Target, a bleomycin resistance protein from Rhodobacterales: MRLGRATPILRMFDEGKAREFYVDWLQFKVQFEHRFGANMPLYLGLVRDDLELHLSEHHGDTTPGTRVRLAVDGIHAFYDDIASRRYAFLRPGAPQKQEWGEWDLTLTDPFGNKLTFYENMQ

Starting binder, a nanobody: QVQLVESGGGSVQAGGSLRLSCAASGNTLSNYNLGWFRQAPGKEREGVAALYTRIGRTYYADSVKGRFTVSLDNAKNTVYLQMNSLKPEDTALYYCAAAPNNRKLEGMDPSSYDYWGQGTQVTVSA

The site comprised the target's strand residues Q31 to R35, the loop from F36 to A38, and nearby Y43, H54, H58 and D61. The nanobody's CDR2 met it mostly through side chains, while CDR3 hydrogen-bonded backbone to backbone with target E33, R35 and F36. Numbering is sequential along each chain, not by an antibody scheme.

Every structure and binding effect described here was computed, not measured. Each step made swaps in the template, meaning the best binder so far, and was compared with it.

The first step paired A50→E with G107→N, and the variant was predicted to bind far more weakly. Binder A50 had packed on target F36, and G107 had made backbone bonds to target R35 and F36. No reliable pose emerged. A charge beside an aromatic ring or a side chain in place of glycine could each have been responsible.

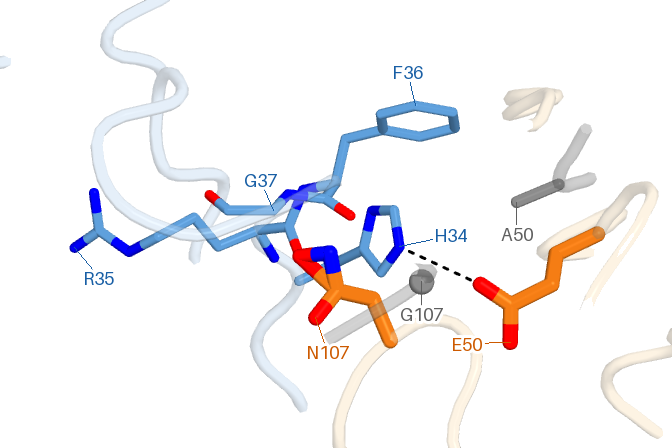
A50→E and G107→N near target H34, R35, F36 and G37, with old side chains gray, new ones orange and target residues blue. Throughout, dashed lines are the polar contacts of just the one model drawn; only those that persist from model to model count as bonds in the text.

Y52→D with L105→T made the modelled binder stick much less tightly. Binder Y52 had rested on target H34 and R35 and hydrogen-bonded to the backbone of R35 and F36, while L105 paired with the target strand. The variant had no dependable placement. A short, charged aspartate would be a poor replacement for the ring's packing surface, though this step could not separate the swaps.

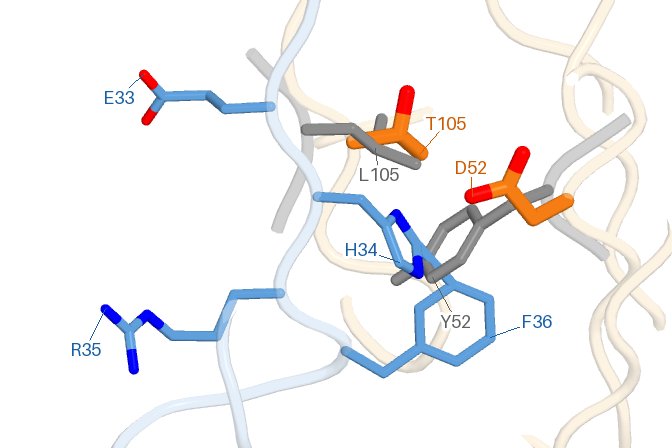
Y52→D and L105→T beside target E33, H34, R35 and F36.

For Y59→K, the computed verdict was strongly unfavorable. This CDR2 tyrosine had packed against target F36 and H58 and hydrogen-bonded to H58. With lysine, the complex could not be modelled with confidence, suggesting that a flexible, charged chain could not stand in for a flat ring between those aromatic residues.

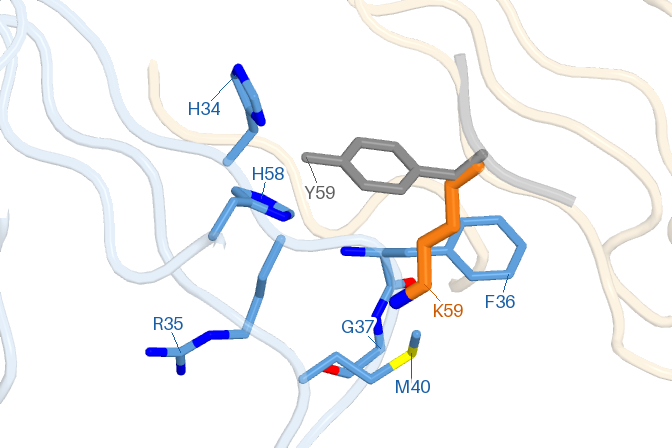
Y59→K, laid onto the template's pose, near target H34, F36 and H58.

Introduced into CDR3, E106→Y loosened predicted binding. The glutamate had only grazed target R35 and F36, whereas the tyrosine packed on R35. Binder R57 also gained contact with target F36, but binder I55 lost target H34. The new packing may not have repaid that shift in CDR2.

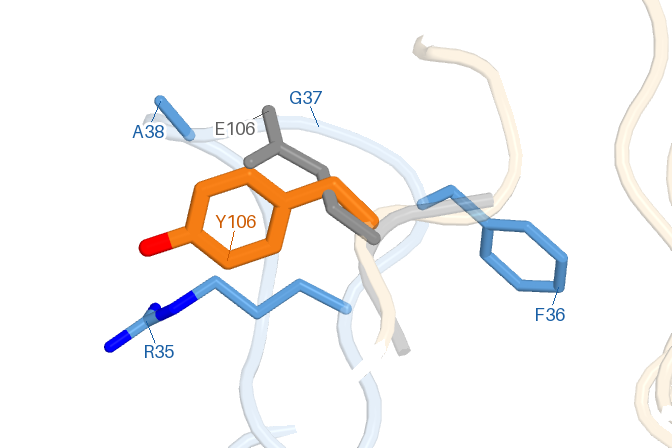
E106→Y beside target R35, F36, G37 and A38.

R54→Y and N101→F together produced much looser binding in the model. Binder R54 had hydrogen-bonded to target Q31 and lain against Q31 and F32, while N101 only brushed F32. No trustworthy pose remained. Losing the arginine's contacts was a plausible cause, but so was crowding from the added rings.

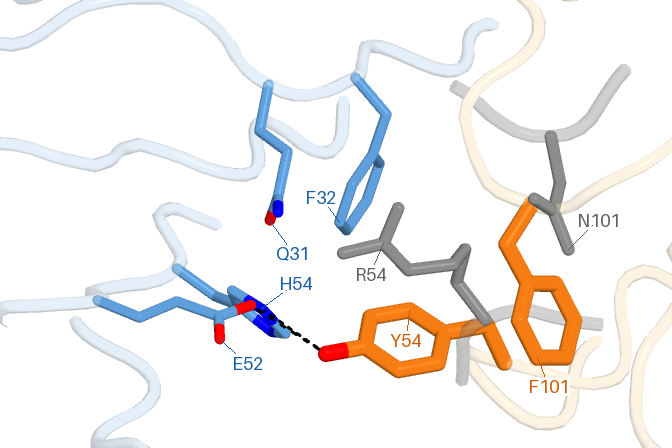
R54→Y and N101→F near target Q31, F32, E52 and H54.

R57→Y with G107→D appeared to leave predicted affinity far lower. Binder R57 had packed on target H58 and formed a salt bridge with D61, which tyrosine cannot make. The variant found no convincing pose. As in the first step, a side chain had also been added at G107, where the two backbones met, so the salt bridge could not be singled out.

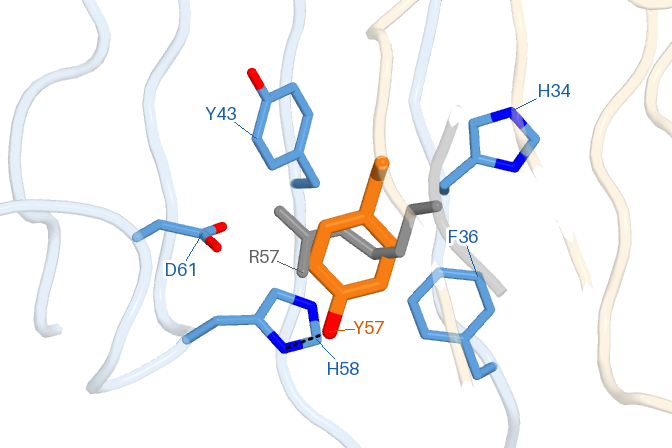
R57→Y near target Y43, H58 and D61.

All told, the variant with Y52→R and N102→G was expected to bind much more weakly. Its position on the target was unresolved. Binder N102 had scarcely reached target Q31 and F32, so suspicion fell on trading the Y52 ring for a positive charge beside target R35. Glycine might also have made CDR3 too flexible.

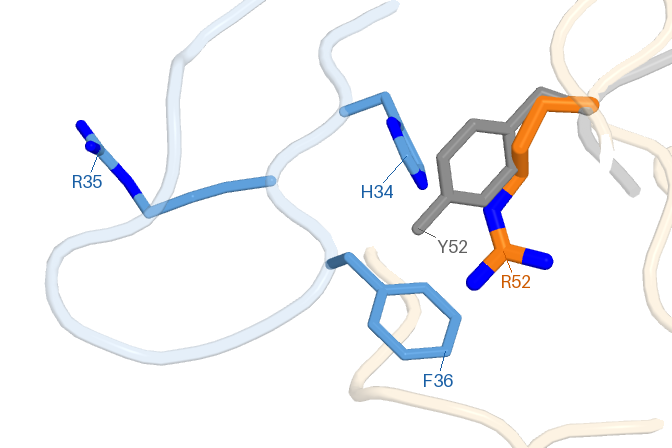
Y52→R beside target H34, R35 and F36.

A50→V with K104→N made the binder stick far less tightly in the prediction, with no credible pose. Valine added branching where binder A50 met target F36, and asparagine removed the long, positive chain that had lain on target E33. Either crowding or lost contact could explain the result.

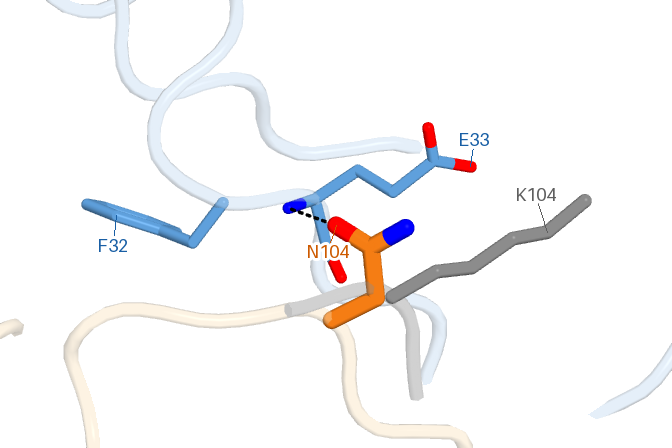
K104→N beside target F32 and E33.

I55→T was evaluated alone, and the computed call was strongly unfavorable. Binder I55 had packed against target H34 and Y43, and the threonine variant could not be placed reliably. Threonine is also branched but is smaller and more polar, so this aromatic patch probably favored the larger hydrophobic surface.

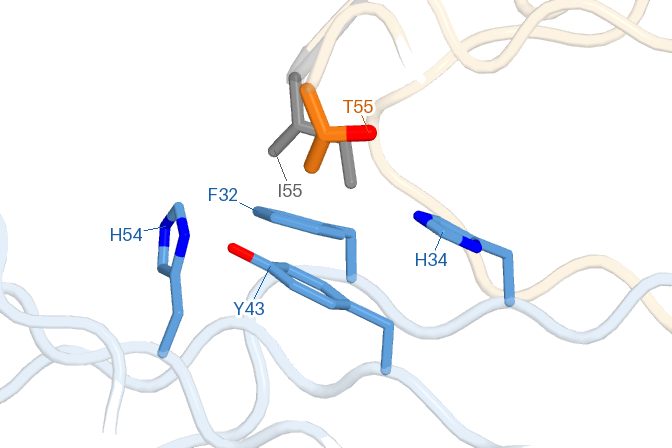
I55→T, laid onto the template's pose, among target F32, H34, Y43 and H54.

Engineered into the template by itself, L105→T preserved predicted binding. Threonine kept the backbone bond to target R35 but not the one to E33. Elsewhere, binder R57 gained contact with target F36, and binder Y52 lost its bond to the F36 backbone. This tolerance pointed to Y52→D as the likelier culprit in the second step.

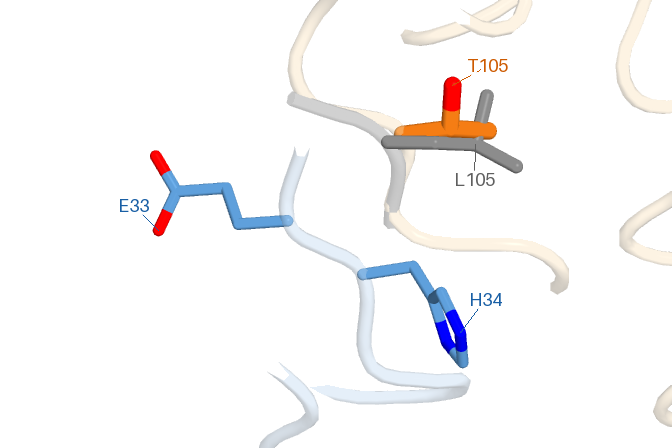
L105→T beside target E33 and H34.

Y52→F with E106→I produced tighter computed binding. Binder F52 still packed on target H34 and R35, without the tyrosine's hydrogen bonds, and I106 settled against target G37, where glutamate had offered little. Binder N33 gained a hydrogen bond to target H34, while I55 lost contact with that histidine. Nonpolar packing seemed to suit this area, though neither swap could take the credit alone. Both were carried into the new template.

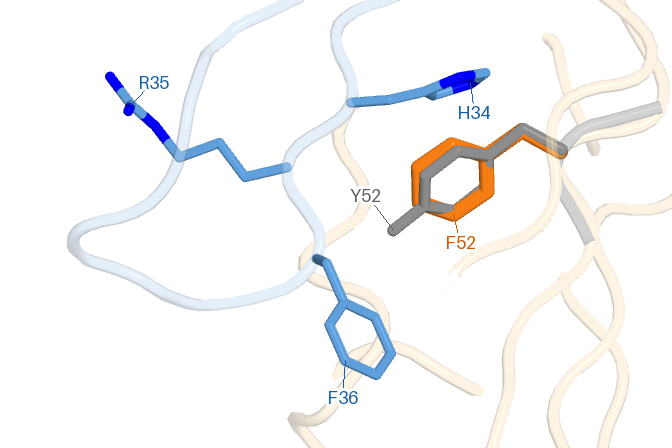
Y52→F beside target H34, R35 and F36.

On this template, I55→T with N102→R left predicted affinity lower. The pose held this time: binder T55 packed on target F32 and Y43 as isoleucine had, and R102 stayed at the fringe of target Q31 and F32. The contacts did not explain the decline, although it agreed with the earlier result for threonine.

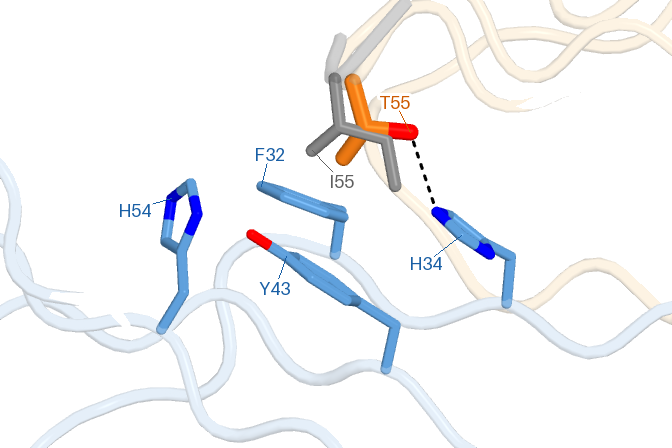
I55→T among target F32, H34, Y43 and H54.

The variant with R57→T and N102→D was predicted to bind about as well as the template. Binder T57 gave up the packing on target H58 and the salt bridge to D61, and D102 remained peripheral. Also lost were binder N33's bond to target H34, binder R54's salt bridge to target E52 and binder I55's contact with target F32. The contacts left the even outcome unexplained, but the D61 bridge looked dispensable. The template was kept.

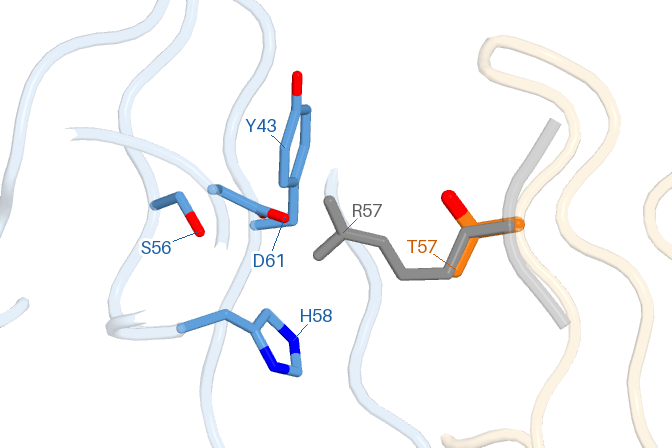
R57→T near target Y43, H58 and D61.

Put simply, G107→P made the modelled binder stick much less tightly. The glycine's backbone bonds had held target R35 and F36, and with proline no believable pose was found. Proline lacks an amide hydrogen and restricts the backbone. Since the asparagine and aspartate variants had also fared badly, albeit with partner swaps, the position probably needed glycine's small size or flexibility.

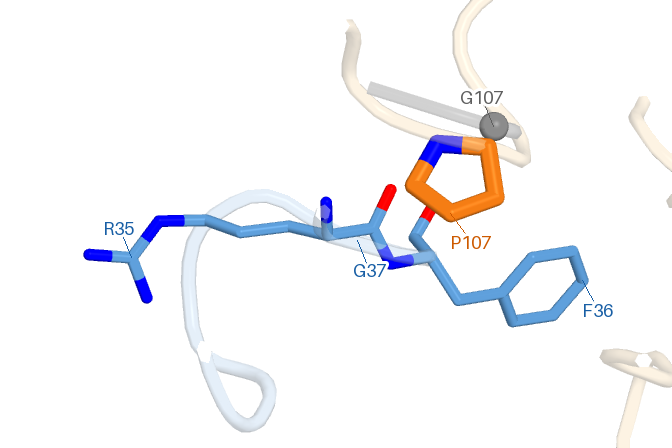
G107→P, laid onto the template's pose, beside target R35, F36 and G37.

The computed effect of R57→K was neutral. Lysine kept the salt bridge to target D61 but dropped the packing on H58. Together with the threonine result, this suggested that binder position 57 was fairly permissive. The template retained arginine.

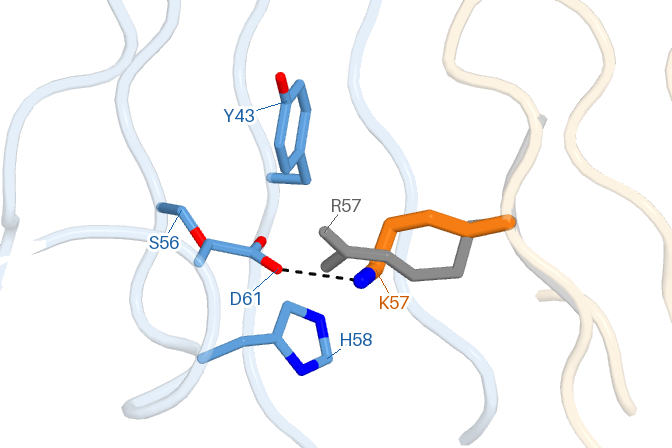
R57→K near target Y43, H58 and D61.

Placed in CDR3, M108→S tightened predicted binding. Methionine had made a backbone bond to target F36 and packed on F36 and G37. Serine gave up G37, kept the F36 contacts and added a hydrogen bond to the F36 backbone. A short hydroxyl side chain apparently suited the exposed loop backbone better than a long nonpolar one. The swap joined the template.

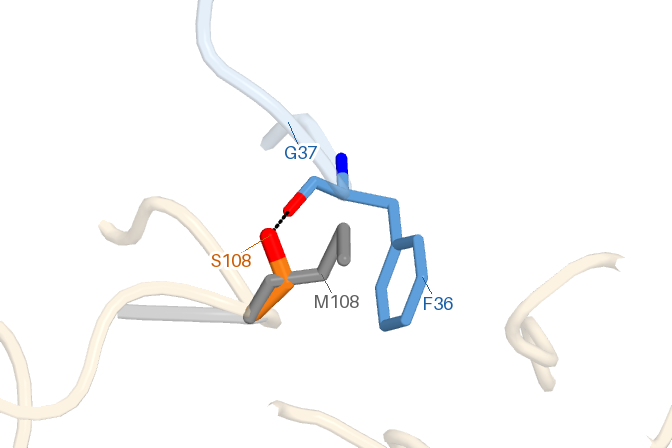
M108→S beside target F36 and G37.

I55→Y with L105→D produced looser binding in the prediction. Binder Y55 reached target I9 and kept Y43, but lost the isoleucine's contacts with F32 and H34. Binder D105 retained the backbone bonds to target E33 and R35. The ring may have fitted the aromatic patch poorly, or the new negative charge may have been unwelcome near E33.

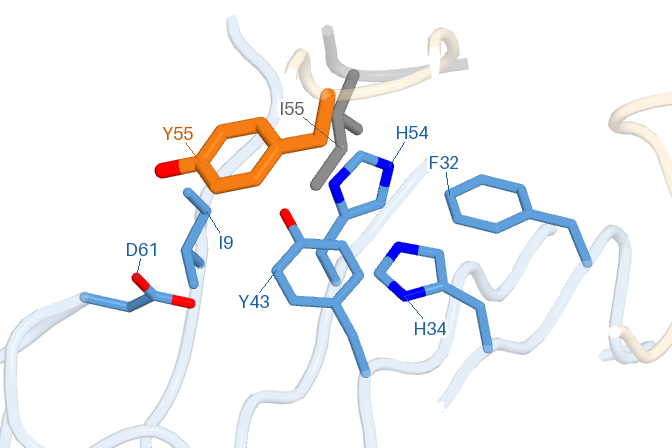
I55→Y among target I9, F32, H34 and Y43.

F52→I, it seemed, left predicted affinity higher. Isoleucine kept the packing on target H34 and let go of R35. Around it, binder Y59 and L105 gained contact with H34, and binder R57 with target Y43. The smaller hydrophobic side chain may have let its neighbors close in around the histidine. This swap was kept too.

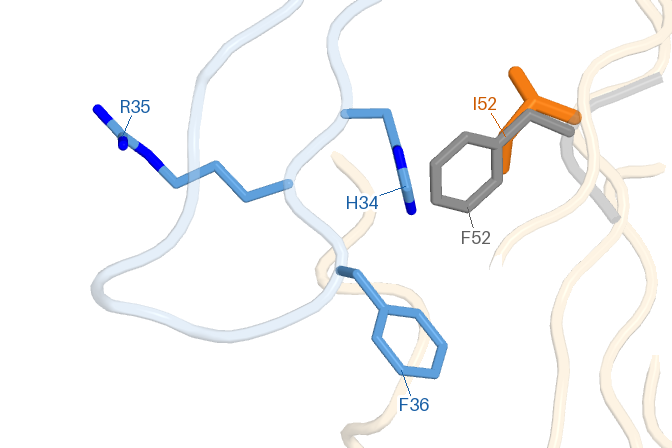
F52→I beside target H34, R35 and F36.

That variant was the best overall. It differed from the start by Y52→I, E106→I and M108→S, had a confidently modelled interface and was predicted to bind far better.

Final binder: QVQLVESGGGSVQAGGSLRLSCAASGNTLSNYNLGWFRQAPGKEREGVAALITRIGRTYYADSVKGRFTVSLDNAKNTVYLQMNSLKPEDTALYYCAAAPNNRKLIGSDPSSYDYWGQGTQVTVSA

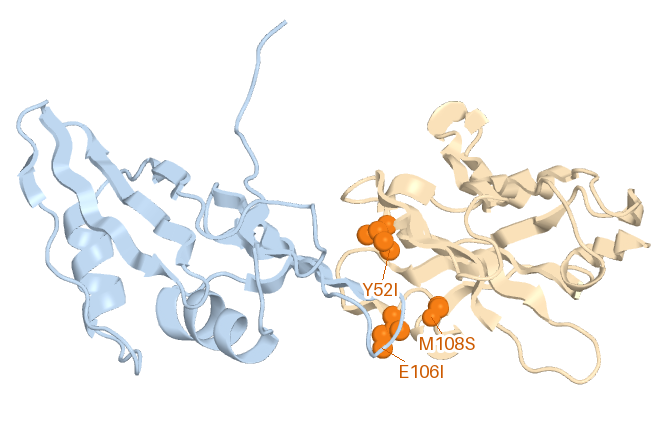
The whole final complex, with the target pale blue, the binder pale orange and side chains that differ from the start as orange spheres.

The predictions favored a binder whose CDR3 backbone, from 103 to 108, paired with target E33 to F36. That stretch did best with glycine at 107 and a small hydrogen-bonding serine at 108. Isoleucine at 106 covered target G37, though its benefit was never isolated, and 105 tolerated threonine. In CDR2, the predictions favored medium-sized hydrophobic side chains at 52 and 55, against target H34, F32 and Y43, and tyrosine at 59, against H34, F36 and H58. Position 57 was more forgiving despite its salt bridge.

They disfavored proline at binder 107, lysine at 59, threonine at 55 and tyrosine at 106. Evidence from paired swaps also argued, less firmly, against charge at 52, any side chain at 107, tyrosine at 55, enlarging A50, or replacing R54 or K104.